Substitutions in a minibinder against FtsQ

The target was FtsQ, a cell division protein from Enterobacteriaceae. The site combined the edge of a beta strand with a neighbouring helix, and the starting design, a 71-residue minibinder, laid its first strand along that edge. None of these binders was made or tested, and all structures and outcomes are predictions.

Target sequence: MTQDVNIIQSQIERLPWIKQASVRKQWPDELKIHLVEYVPIARWNDQHMVDAEGNAFSVPADRTSKQNLPMLYGPEGSENEVLQGYRDMGQVLAKDKFTLKVAAMTARRSWQLTLNNDIKLNLGRGDTMKRLQRFMELYPVLQQQAQTRRQTD

Starting design and first lead: SSEEEFEALVEEVARRNAERLKREYGVDDPSAIDVILIVRRNVGGKEKIEVILKIGDKTVIWDMNFRRLPN

Computed backbone of the complex, before any changes:
């Protein structure tokens, strides 16, 4: 009986989207199964998902196409660092109703963002939050220049 | 590659605008320019690249066109 419970738990825990499984016998003839799935908040380096705690995991391909999640990119093992940047920059951007489609960090900690309206920002390294704030301040000016169609020489 | 693109754009901005930098901001050395960020967006079906620079205490926005070069 105890081995049957352990076998079932082991089989469930082989599924890559299962974070934790608990299987116990409830007398006289029931099994109680409690499952915790990883809850994805973003795609990670194209092939994985990542949850709010930075755990990278795989899901069946049909689950990825049904979720409208942002795309995060970074060096292997940097999930928490990229997530923190995504959250911090997302908060700043949300003040003006921008959301992130893509947040990418290189091994040298250079950041590139794609916004919901397909604006792409290269923020480089260092002072990323200050540079993002500067973009938010200058965005109305950038919009006016597009309407005027001025060339800079 | 993103870092290489950023550096290449800085060099192009300096090269294409050397006389303007000297005339308007008194810059004889292009390395005195701090590129803060690059903004890429689609305006009217064409990619528009804007480079935000810091020259001394001033913030300057330059509009760059990476479309086809004339032949």

Residues numbered up to 71 below are the binder's, and all higher numbers are the target's.

Trial 1 substituted R to D at position 20, R to N at 40 and R to I at 41. R20 had no steady target contact, while on the first strand R40 paired with the K120 backbone and R41 hydrogen-bonded to the L142 backbone. The substitutions were predicted to leave a far poorer binder than the current lead. No reliable pose emerged to show why.

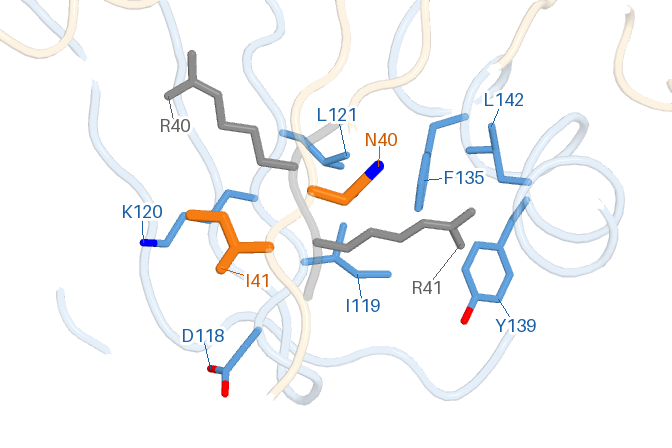
R to I at 41 and R to N at 40, overlaid on the earlier pose near K120 and L142, with old side chains gray, new ones orange and target residues blue. Here and below, any dashes link polar atoms that lie close in one sampled model; only those that persist from model to model count as bonds in the text.

Trial 2 substituted S to H at position 2, which had grazed S110, Q112 and N122, and I to Y at 36, which had rested against R131 and bonded to it through the backbone. Predicted binding was essentially unaffected, and the lead stayed. The pose shifted, placing H2 against Y73 and Y36 against R134 while E3 lost its packing, perhaps an even trade.

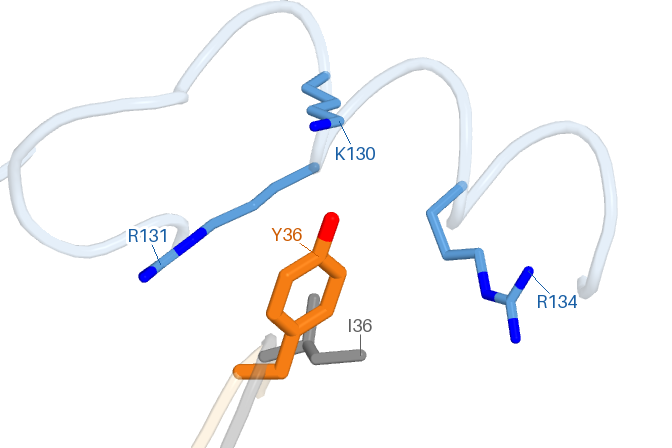
I to Y at 36, near R131 and R134.

Trial 3 substituted N to Y at position 17, T to N at 59 and D to E at 63. Only T59, on the third strand, had held the target steadily, hydrogen-bonding to R134. Computed binding came out weaker than for the current lead, with no dependable pose to explain it.

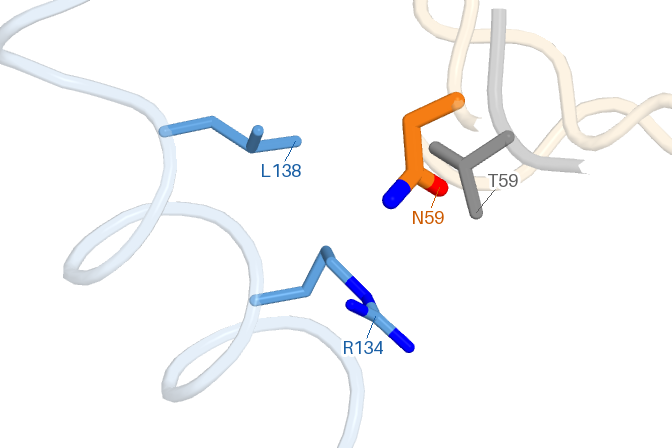
T to N at 59, near R134 and L138.

Trial 4 substituted L to M at position 37, R to M at 41 and I to V at 52. All faced the target helix: L37 touched R131 and F135, R41 touched L142, and I52 touched L138. The set was predicted to make a far better binder and became the current lead. M37 lay against L123, R134 and F135, M41 reached I119, L142, Q143 and A146, and V52 kept L138. Flexible, uncharged methionines probably suited this largely nonpolar seam between strand and helix, though no substitution was tried alone.

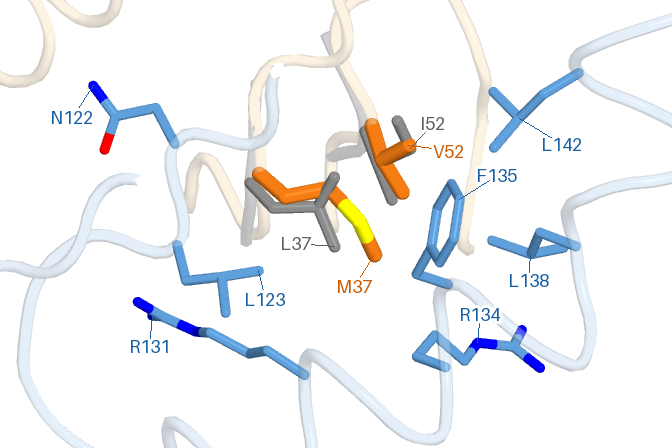
L to M at 37 and I to V at 52, near L123, F135 and L138.

Trial 5 substituted M to H at position 37, I to Y at 38 and E to F at 50. M37 had occupied the seam, I38 had paired with N122, and E50 had hydrogen-bonded to Q145 and A146. Modelled binding suffered badly. No reliable pose resulted, so a mismatch between polar histidine and the seam is only a guess.

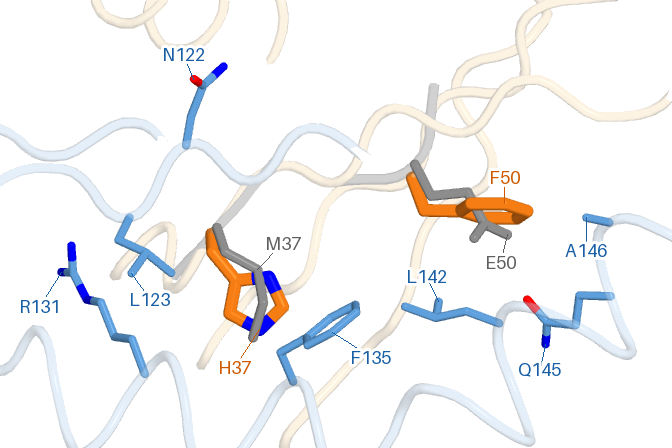
M to H at 37 and E to F at 50, near F135, L142 and Q145.

Trial 6 substituted M to R at position 41, V to I at 52 and W to L at 62. M41 had spanned the seam, V52 had touched L138, and W62 had brushed Q145. Predicted binding came out weaker than for the current lead. R41 held only L142 while I52 kept L138, which suggests that position 41 mattered more.

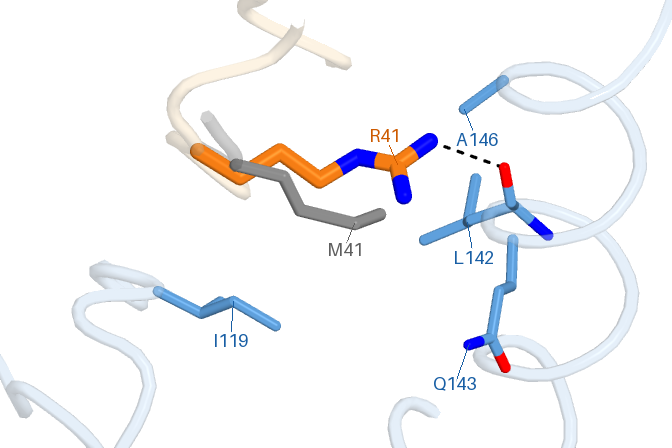
M to R at 41, near I119, L142, Q143 and A146.

Trial 7 substituted M to L at position 37 and M to R at 41, both in the seam, and K to P at 46, which had grazed D153. The result was predicted to be a far poorer binder. L37 kept only F135, and R41 only L142. A less well filled seam was a likely cause, and proline may also have disturbed the second strand.

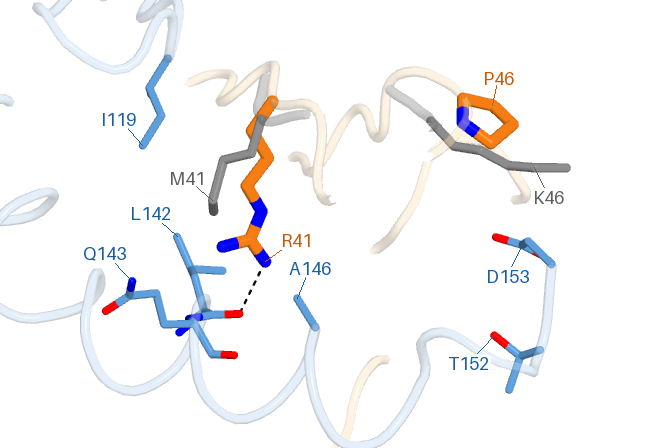
M to R at 41 and K to P at 46, near L142 and D153.

Trial 8 substituted F to Q at position 6, R to P at 40 and M to F at 41. F6, on the binder's helix, had covered N122 and G124, R40 had paired with K120, and M41 had filled the seam. Computed binding suffered greatly, and no trustworthy pose remained. Proline lacks a backbone amide hydrogen and may have broken the strand pairing.

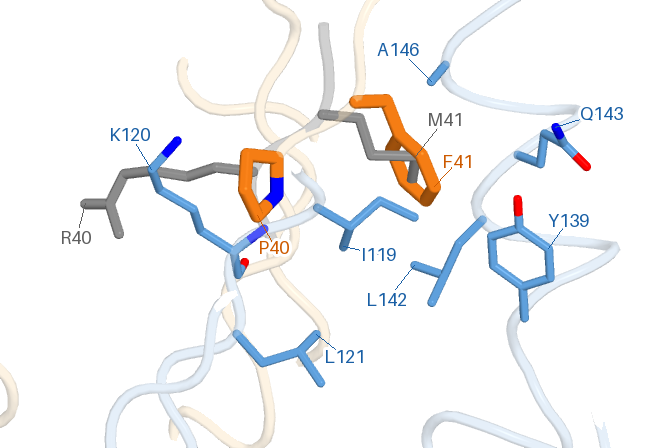
M to F at 41 and R to P at 40, overlaid on the earlier pose near K120 and L142.

Trial 9 substituted E to M at position 3, D to N at 34 and I to L at 61. E3 had made only glancing contacts, D34 had formed a salt bridge with R131, and I61 had touched V141, L142 and Q145. Predicted binding came out far weaker than for the current lead. M3 reached N122, but the bridge vanished and L61 kept only L142, probably loosening the hold on the helix.

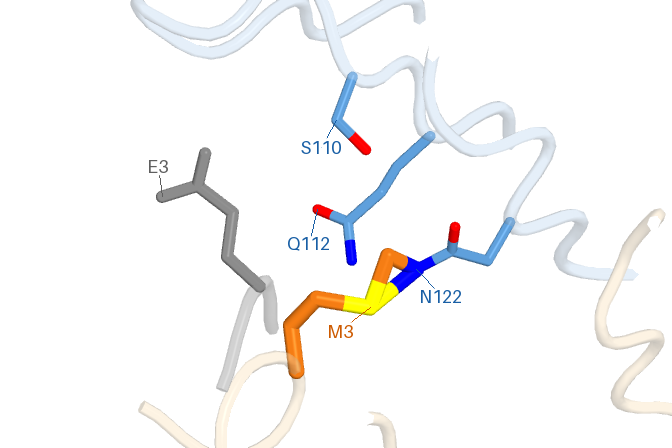
E to M at 3 near S110, Q112 and N122, with the old binder overlaid on the new pose.

Trial 10 substituted E to M at position 3, I to L at 36 and V to F at 52. E3 had been peripheral, I36 had leaned on R131, and V52 on L138. These were predicted to leave a far poorer binder. F52 added L142 and M3 met N122 and G124, but the pose shifted, F6 lost those two residues and the D34 bridge broke. Crowding by either larger side chain may have been responsible.

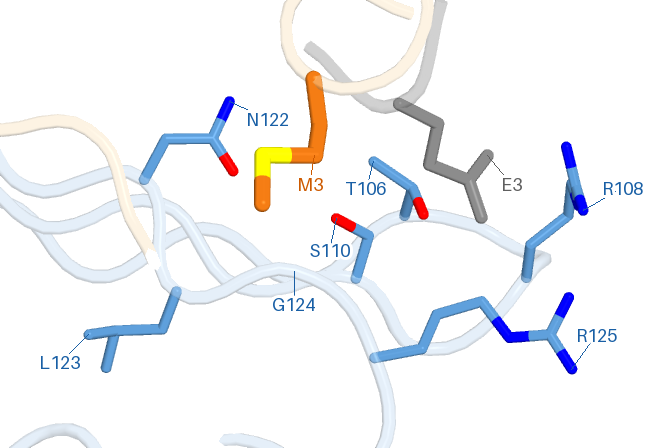
E to M at 3, near N122 and G124.

Trial 11 substituted F to T at position 6, I to D at 36 and E to T at 50. F6 had covered N122 and G124, I36 had touched R131, and E50 had met L142, Q145 and A146. Modelled binding was about unchanged, and the lead stayed. D36 formed salt bridges with R131 and R134, and T50 hydrogen-bonded to R149, plausibly offsetting the contacts lost at position 6.

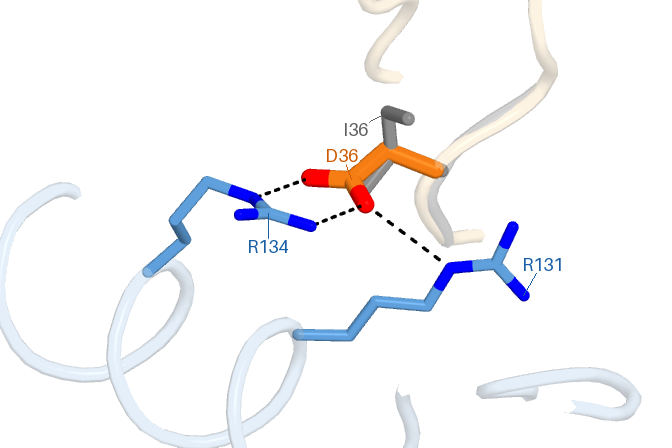
I to D at 36, near R131 and R134.

Trial 12 substituted T to I at position 59, which had skimmed R134, and I to V at 61, which had touched V141, L142 and Q145. Computed binding came out weaker than for the current lead. I59 hardly engaged the target and V61 kept only L142, so valine was probably too short.

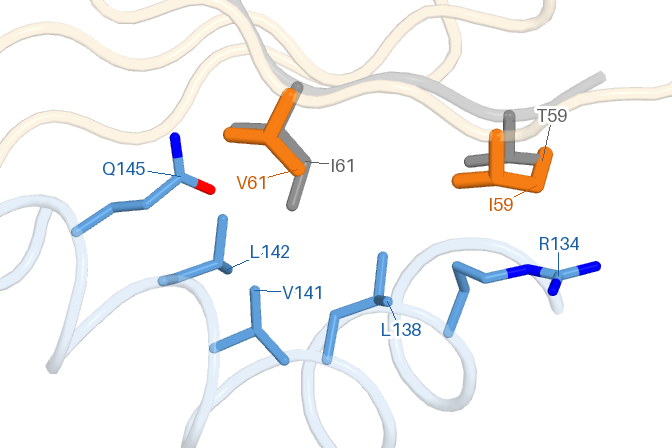
I to V at 61 and T to I at 59, near R134, V141 and L142.

Trial 13 substituted D to K at position 34, R to I at 40 and K to L at 46. D34 had bridged to R131, R40 had paired with K120, and K46 had grazed D153. The variant was predicted to be a poorer binder. I40 preserved the pairing, but K34 and L46 made no steady contact, and R131 may have repelled the new lysine.

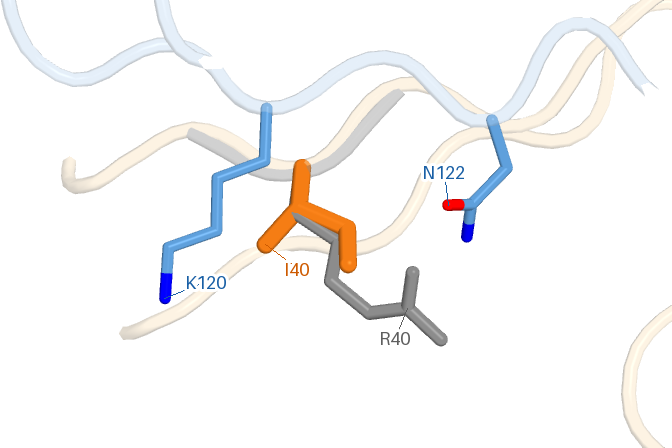
R to I at 40, near K120 and N122.

Trial 14 substituted I to V at position 38 and R to M at 40, the partners of N122 and K120, and D to T at 63, which had formed a salt bridge with R149. Predicted binding suffered. Both backbone pairings survived and T63 hydrogen-bonded to Q145, so the cost may have lain in lost packing on N122 and the lost bridges to R149 and R131.

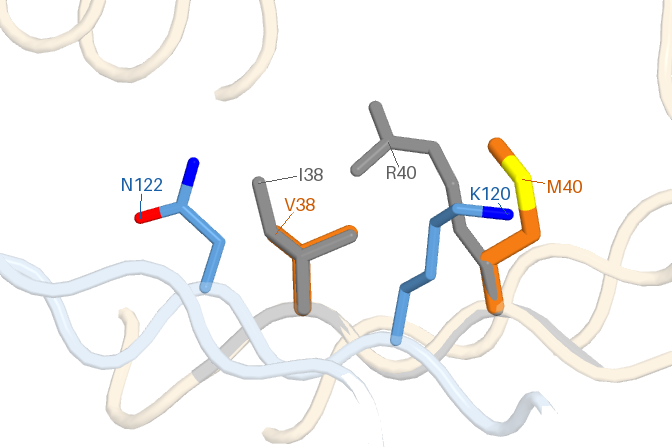
I to V at 38 and R to M at 40, near K120 and N122.

Trial 15 substituted F to N at position 6, which had covered N122 and G124, and K to Y at 46, which had brushed D153. Modelled binding came out far weaker than for the current lead. N6 hydrogen-bonded to N122 but missed G124, and Y46 found no steady partner. Losing the ring may have hurt because nothing like the new salt bridges of trial 11 compensated.

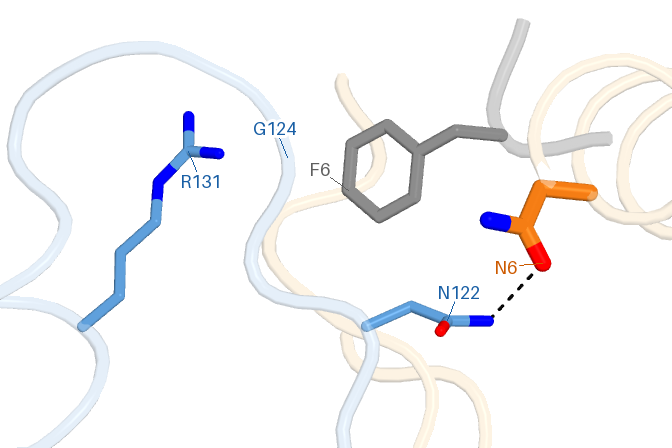
F to N at 6, near N122 and G124.

Trial 17 came after one in which position 40 was also changed, so that one, trial 16, is told first. It substituted M to K at position 37, R to L at 40 and W to L at 62. M37 had touched L123, R134 and F135, R40 had paired with K120, and W62 had grazed Q145. The set was predicted to leave a far poorer binder, with no reliable pose. A positive charge between nonpolar residues and arginines was a plausible cause.

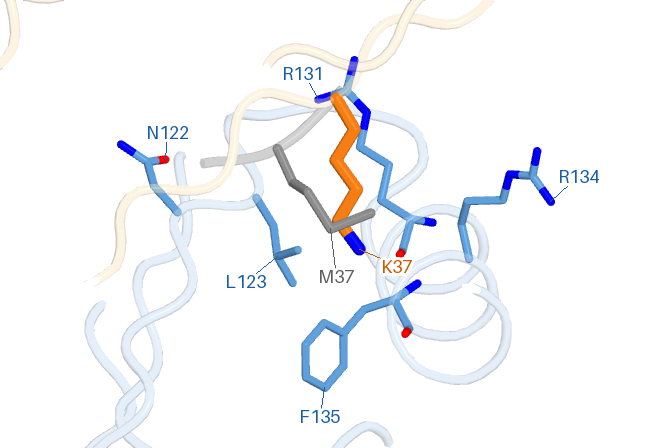
M to K at 37, overlaid on the earlier pose near L123, R134 and F135.

Trial 17 substituted E to D at position 3, which had skimmed R108 and nearby residues, and R to F at 40, which had held K120 by the backbone alone. Predicted binding improved, and this became the current lead. F40 kept the pairing and also lay against K120, and E7 gained a salt bridge with R125, although D3 had no steady contact and the D34 bridge was lost. A ring probably suited the lysine's hydrocarbon stem better than another positive charge did, but the two substitutions were not separated.

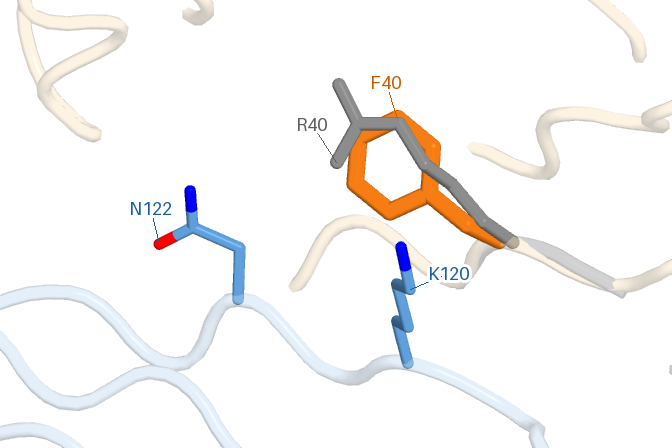
R to F at 40, near K120 and N122.

Trial 18 substituted E to S at position 5, E to I at 50 and W to T at 62. E5 and W62 had only brushed the target, while E50 had touched L142, Q145 and A146. Computed binding came out stronger than for the current lead, and the substitutions were kept. I50 rested on L142, S5 and T62 made no steady contact, and the P70 backbone gained a hydrogen bond to Q145. Isoleucine may have suited both the second strand and nonpolar L142, though the contacts do not clearly explain the gain.

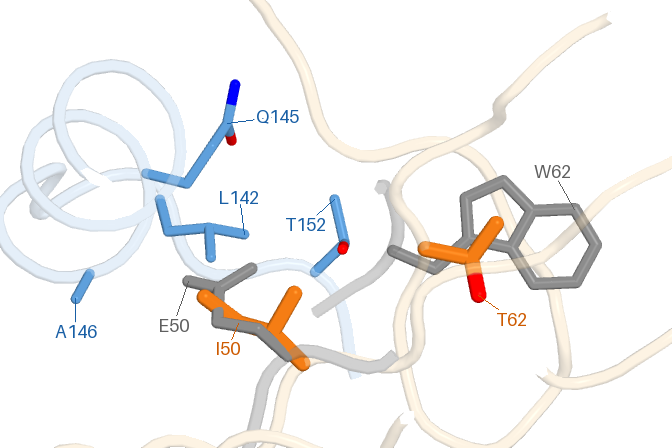
E to I at 50 and W to T at 62, near L142 and Q145.

The best design carried the substitutions of trials 4, 17 and 18. It had a confidently modelled interface and was predicted to bind far better than the start.

Final design: SSDESFEALVEEVARRNAERLKREYGVDDPSAIDVIMIVFMNVGGKEKIIVVLKIGDKTVITDMNFRRLPN

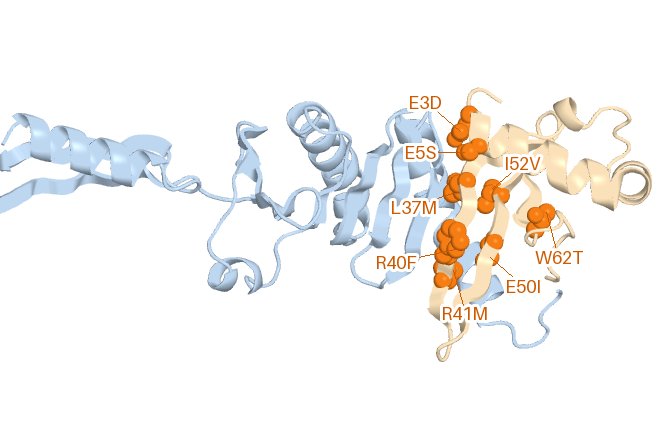
The final complex, with the target pale blue, the binder pale orange and side chains that differ from the start as orange spheres.

The predictions favor a binder that pairs positions 38 and 40 with the backbone of N122 and K120 and fills the adjoining seam with nonpolar side chains. Methionine is favored at 37 and 41, with V39 between them, and phenylalanine at 40 against K120. I50, V52 and I61 cover the helix face formed by L138, V141 and L142, while F6 covers N122 and G124. An acidic residue near R131 may help, although the best design did without that salt bridge. Because substitutions always came in groups, the warnings are inferences: avoid polar or positive side chains in the seam, proline in the strands, a bulky ring at 52, leucine or valine at 61, and removing the ring at 6 without gaining contacts elsewhere.